Engineer: The target is an HMA domain-containing protein from Cellulomonadaceae, possibly just one domain of it: MFRSVAGGTPGGRSQGRVVGEPRSARPYAHPVPSYRVRVVPGVLHRGVDPAAVLPAAIEAAGERTTVEAGTVEVVRGEPRITVRYEALDDQTASDVGRAVVARVGELVVVETSRVTRRSGARWYPMR

The starting binder is a nanobody, numbered sequentially along its chain: DVQLVESGGGLVQPGGSLRLSCAASESISNFPLIAWYRQGPGEQRELVAVIILATTIEYADSVKGRFTISRDNAKNMVYLLMSNLRPEDTAVYYCNRGSRGPWGQGTQVTVSS

Predicted complex (target, then binder):
């Protein structure tokens, strides 16, 4: 989620000291996994501006993690919202996805939803 | 329940332009998707242009750069402006709020010399 360390500008920080490190924005580690939640929206609730739906979905994910992208598209004649985001594990990713679905559901009838995890070029269901 | 009525079709020469209209019996703002489809003789209905959640517009590759979908919420209308028409654009054109029925009668567009 949040790290207590700064994001390291080249101008300044990390290269000037050589020492070994504390913790900071510099990654020791592993790339953060990418997930996506996909939602098929149905009828909008009364008074809802359809243009507000995608931004609300992106904001709900962004309150919890880093959002990589948000899009809408049509698939086989149905609308589909996709929000792609980072999470450290499947449980956190499910929590983020659930928050997105709940927020979208305040604006539209949610027909279906699904969270998947990226591995390489493919996206897999979670358990 | 919701009725969508297409109009504005006709006979036009290649290279010509035509604007189709779709009148809705209920507010088009209630639908997450509103789209134009077309069906040529003996063919399946195919998506031509779509507005998704009022924010995203997509077109079939075959019409990109030539067709423009738009809407007028106050009049409850959706439009398809077709320019540089080709014989292969000949079809019955339909508007709908997805791939689900019911479908209207459509409006015939014929592009012929």
């Amino acid at each position: 989620m949040f790290r207590s360390v700064a994001g390291g500008t080249p101008g300044g920080r990390s290269q000037g000291r050589v020492v070994g490190e504390p913790r900071s924005a510099r990654p020791y580690a592993h790339p953060v996994p990418s997930y996506r939640v996909r939602v098929v929206p149905g009828v909008l609730h009364r008074g809802v501006d359809p243009a507000a739906v995608l931004p609300a979905a992106i904001e709900a994910a962004g309150e919890r993690t880093t959002v990589e992208a948000g899009t809408v598209e049509v698939v086989r004649g149905e609308p589909r919202i996709t929000v792609r985001y980072e999470a450290l594990d499947d449980q956190t990713a499910s929590d983020v996805g659930r928050a997105v679905v709940a927020r979208v559901g305040e604006l539209v009838v949610v027909e279906t939803s699904r969270v998947t995890r990226r591995s390489g070029a493919r996206w897999y269901p979670m358990r | 329940d919701v009725q969508l009525v297409e109009s504005g079709g006709g006979l036009v020469q290649p290279g010509g332009s035509l604007r189709l209209s779709c009148a809705a019996s209920e507010s088009i703002s209630n639908f997450p998707l509103i789209a134009w489809y077309r069906q040529g003789p003996g063919e399946q209905r195919e998506l031509v242009a779509v507005i998704i959640l009022a924010t995203t517009i997509e077109y079939a590759d075959s019409v990109k750069g030539r067709f423009t979908i738009s809407r007028d919420n106050a009049k409850n209308m959706v439009y398809l402006l077709m320019s540089n028409l080709r014989p292969e654009d000949t079809a019955v054109y339909y508007c709908n709020r997805g791939s689900r029925g019911p479908w209207g009668q459509g409006t015939q567009v014929t592009v012929s010399s």

Where does it sit?

Analyst: The modelled site spans the target's helical P50 to L54, strand residues including P41, V72, V74 and P79, and loop residues including L44 and G77. The nanobody meets it with all three CDR loops. Every structure and binding outcome here is a prediction, with no experimental measurement behind it.

Engineer: What do F31W and P32V, together in CDR1, do to binding?

Analyst: They strengthen predicted binding, making this mutant the current lead. W31 grazes the target's P50 as well as L44. V32 keeps proline's contacts with target L44 and P79 but gives up P41 and G42, while binder N30 trades its backbone hydrogen bond to L44 for packing. Neither change can take the credit alone.

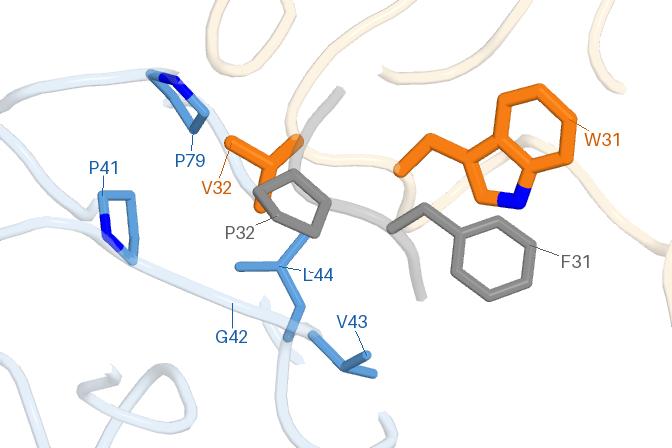
F31W and P32V near target P41, L44 and P79, with old side chains gray, new ones orange and target residues blue. The close-ups each come from a single predicted structure, whose polar contacts are dashed; the text follows the consensus of the predictions, so the two can differ.

Engineer: Should I prioritize L33V?

Analyst: No, predicted binding falls. Valine still meets the target's V74 and P79, but binder L47 and V50 lose touch with V74. The shorter side chain may fill this hydrophobic patch less well.

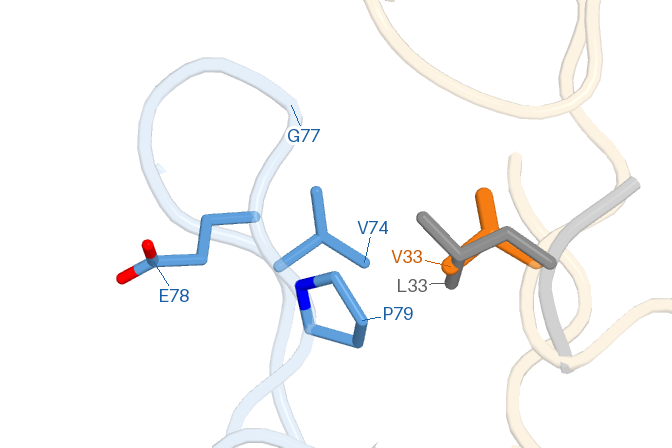
L33V beside target V74 and P79.

Engineer: How would you describe the impact of N30D with L33S?

Analyst: Strongly negative, most likely, and no reliable binding arrangement emerges. Binder N30 rests against target L44, and L33 against V74 and P79. Adding a charge and removing a hydrophobic side chain could each hurt, and this mutant cannot separate them.

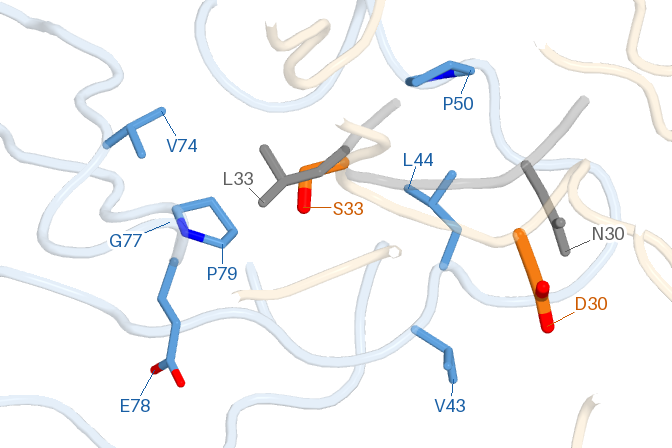
N30D and L33S with target L44, V74 and P79.

Engineer: What does I52L do in CDR2?

Analyst: It weakens predicted binding. Leucine touches the same target stretch, V72 to V74, but the nanobody shifts, its V32 gaining P41 and its E58 losing F2. Isoleucine's branching near the backbone may fit this strand better.

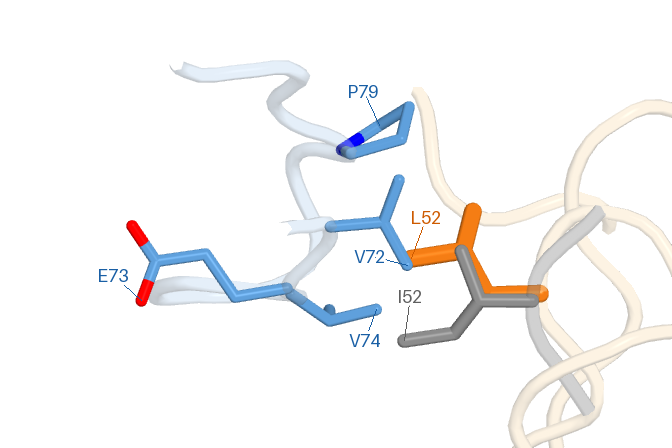
I52L against target V72, E73 and V74.

Engineer: Is A54V worth prioritizing?

Analyst: No, expected binding drops sharply, and the complex becomes uncertain. The binder's alanine lies against the target's helical P50, where there may be no room for a branched side chain.

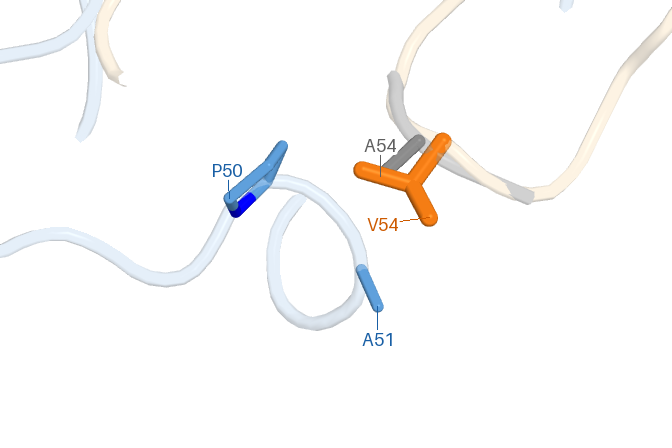
A54V next to target P50 and A51.

Engineer: What is the impact of L33I with I52N?

Analyst: Very negative, according to the prediction, with no dependable placement. In the current lead both positions touch the target's V74. Putting polar asparagine on that hydrophobic strand is a plausible cause, but reshaping position 33 could contribute.

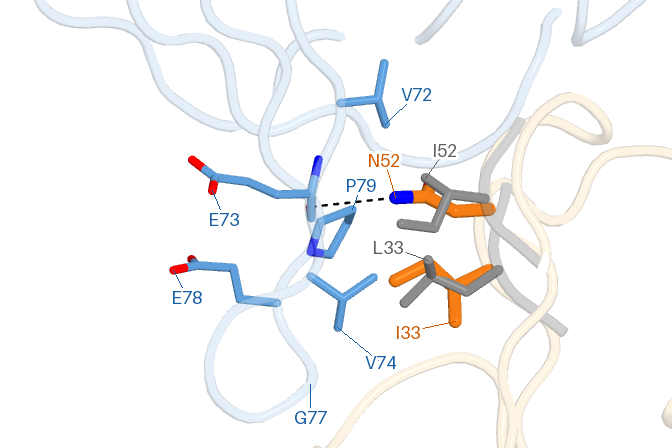
L33I and I52N around target V72, V74 and P79.

Engineer: What does L53K do to binding?

Analyst: It greatly weakens predicted binding, leaving the pose unresolved. Binder L53 nestles among the target's P50, V53, V72 and I81, with a backbone hydrogen bond to A51. Burying lysine's charge there is probably costly.

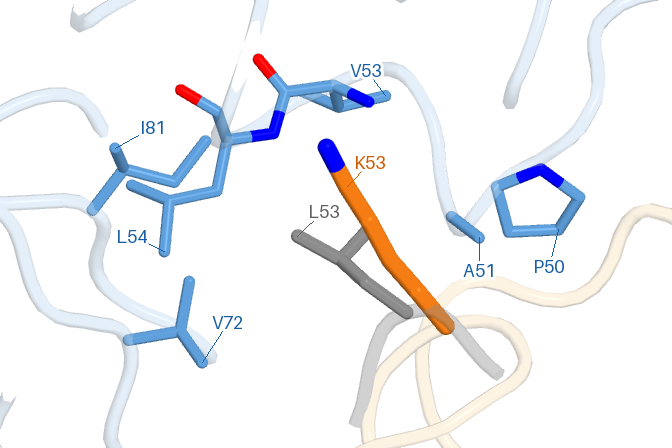
L53K laid onto the earlier design's pose, among target P50, V53, V72 and I81.

Engineer: Should I prioritize N30R?

Analyst: Yes, predicted binding rises, and this becomes the current lead. Where asparagine only leans on target L44, arginine also hydrogen-bonds to its backbone, through both main chain and side chain. That anchoring seems to outweigh binder L47 and V50 losing V74, and E58 losing F2.

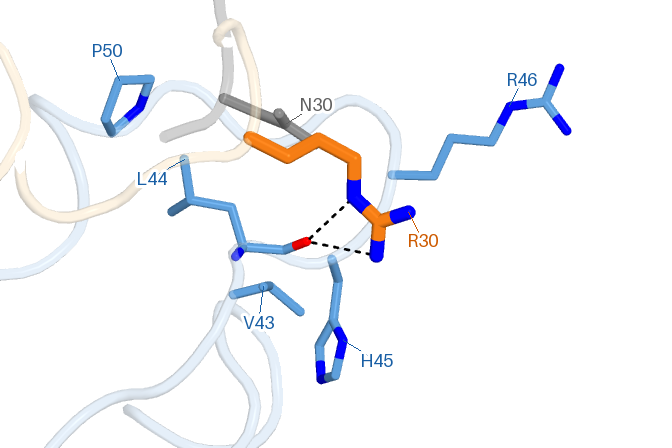
N30R beside target V43, L44 and R46.

Engineer: How would you describe the impact of T56F?

Analyst: Positive, most likely, so it joins the current lead. Threonine touches only the target's V72, whereas the ring also reaches L54, S4 and A6. Binder E58 gains contact with target R3 and hydrogen bonds to S4. Covering more hydrophobic surface plausibly helps.

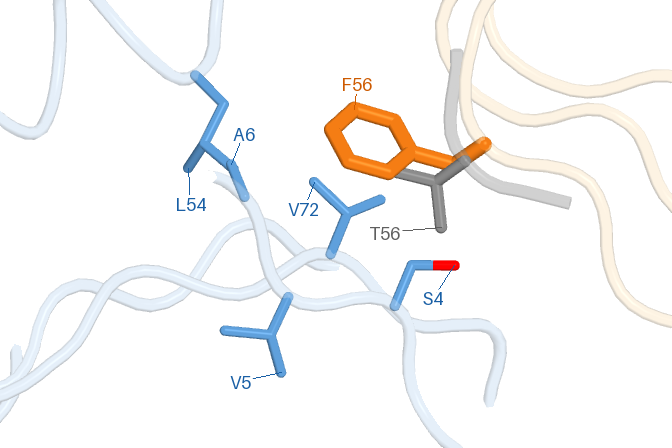
T56F with target S4, A6, L54 and V72.

Engineer: What does R30E do?

Analyst: It weakens predicted binding considerably. Glutamate still touches target L44 and finds a hydrogen bond to G47's backbone, but loses arginine's bonds to L44 and its contacts with V43 and R46. Despite the target's positive R46, this spot appears to prefer a side chain that donates hydrogen bonds.

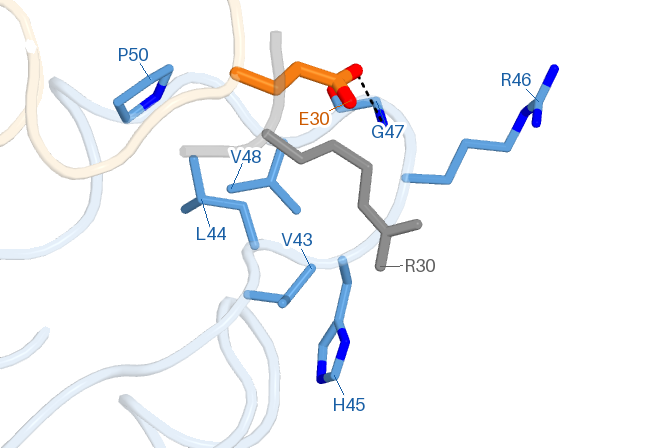
R30E near target L44, R46 and G47.

Engineer: Should I prioritize S99D, in CDR3?

Analyst: There is no particular reason to, as predicted binding is about the same and the current lead stays. Serine hydrogen-bonds to the backbone of target R76 and rests on G77, while aspartate only brushes them. That bond seems dispensable.

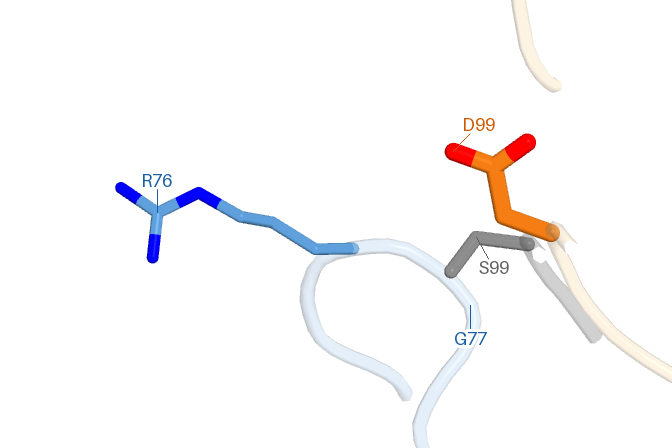
S99D beside target R76 and G77.

Engineer: What is the impact of F56Y?

Analyst: Negligible, most likely, so phenylalanine stays. The nanobody shifts, and tyrosine keeps target L54 and V72 but loses S4 and A6. Binder E58 also lets go of R3 and S4. This suggests that the ring's hold on L54 and V72 matters more than contacts with the target's N-terminus.

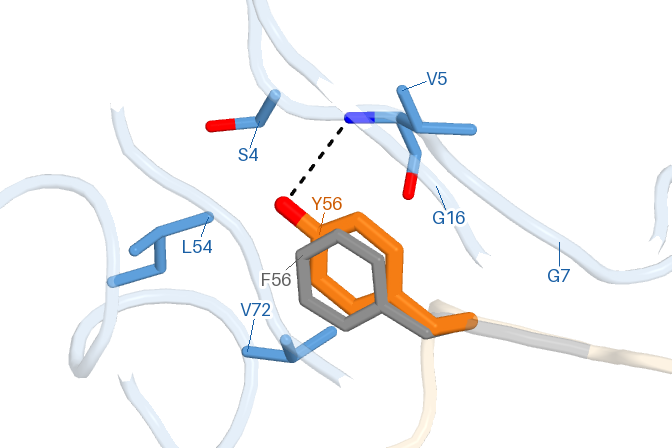
F56Y with the old binder laid onto the new pose, near target S4, L54 and V72.

Engineer: What does S99E do to binding?

Analyst: Nothing notable. Predicted binding holds steady, and serine stays. Glutamate lies against target R76 and G77 without serine's hydrogen bond, and forms no salt bridge to the arginine.

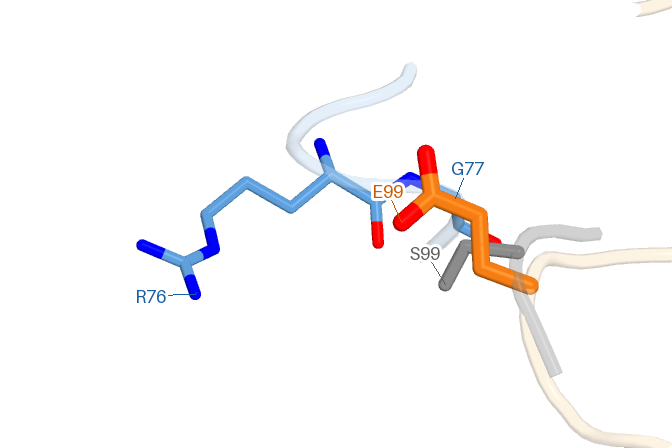
S99E beside target R76 and G77.

Engineer: Is L53V one to prioritize?

Analyst: No, expected binding falls steeply, and no trustworthy pose remains. Valine is hydrophobic but may be too short to fill the space leucine occupies between the target's P50, V53, V72 and I81.

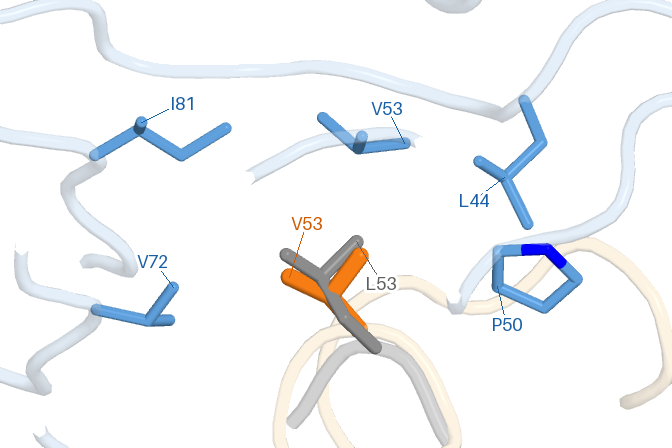
L53V among target P50, V53, V72 and I81.

Engineer: How would you describe L53G with T55F?

Analyst: Strongly negative, most likely, with the placement uncertain. Glycine removes the side chain from that same pocket, while phenylalanine adds bulk where binder T55 meets target A51. An emptied pocket would fit the other results at 53, but T55F's own effect is unknown.

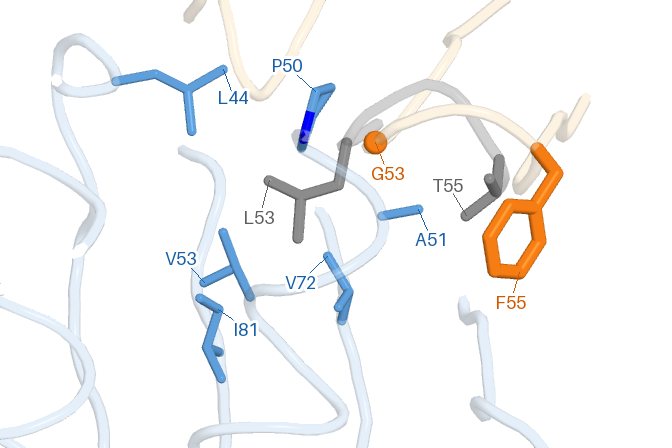
L53G and T55F near target P50, A51, V53 and I81.

Engineer: What does L53E do?

Analyst: It greatly weakens predicted binding, again without a credible pose. Leucine's nonpolar target neighbors, such as V53 and I81, seem no more welcoming to a negative charge than to a positive one.

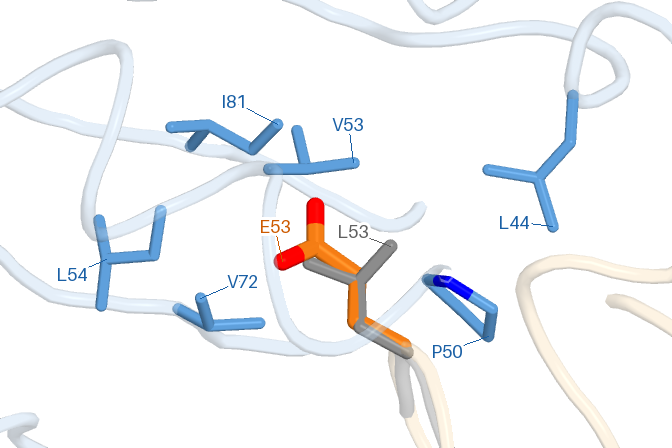
L53E laid onto the earlier design's pose, among target P50, V53, V72 and I81.

Engineer: Should I prioritize L53I?

Analyst: No, predicted binding falls, though less than with the other replacements there. Isoleucine keeps leucine's contacts with target P50, V53, V72 and I81, but binder F56 and E58 lose some of their hold on the N-terminus. F56Y tolerates similar losses, so the contacts don't explain this well. Leucine's shape may simply fit better.

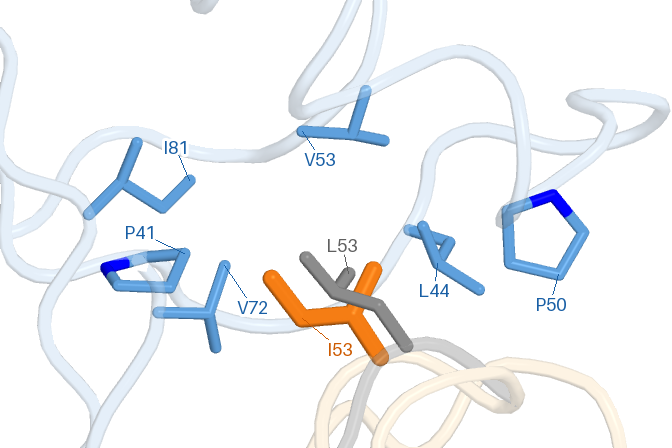
L53I among target P50, V53, V72 and I81.

Engineer: Which design comes out best overall?

Analyst: The one carrying N30R, F31W, P32V and T56F. It is predicted to bind far better than the start, with moderate confidence in its interface. Its sequence is: DVQLVESGGGLVQPGGSLRLSCAASESISRWVLIAWYRQGPGEQRELVAVIILATFIEYADSVKGRFTISRDNAKNMVYLLMSNLRPEDTAVYYCNRGSRGPWGQGTQVTVSS

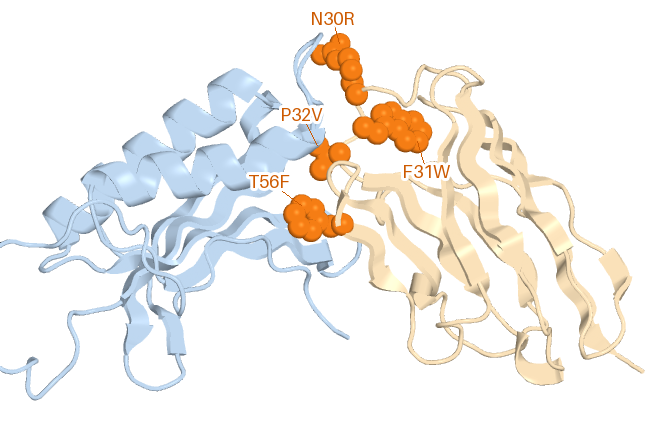
The final complex, with the target pale blue, the binder pale orange and side chains that differ from the start as orange spheres.

Engineer: So what does this target want from a binder?

Analyst: The predictions favor a closely fitted hydrophobic center: leucine at binder position 53 in the target's P50, V53, V72 and I81 pocket, isoleucine at 52 along the V72 to V74 strand, leucine at 33 on V74 and P79, and small alanine at 54 against P50. Around it, they favor arginine at 30 bonding to the backbone of target L44, and an aromatic ring at 56 over target L54 and V72. Binder W31 and V32 are supported only as a pair, and position 99 tolerates serine or either acid.

They argue against glutamate at 30, added bulk at 54, and charge or a shorter side chain at 53. Even conservative hydrophobic swaps at 33, 52 and 53 cost predicted binding, so shape appears to matter along with hydrophobicity.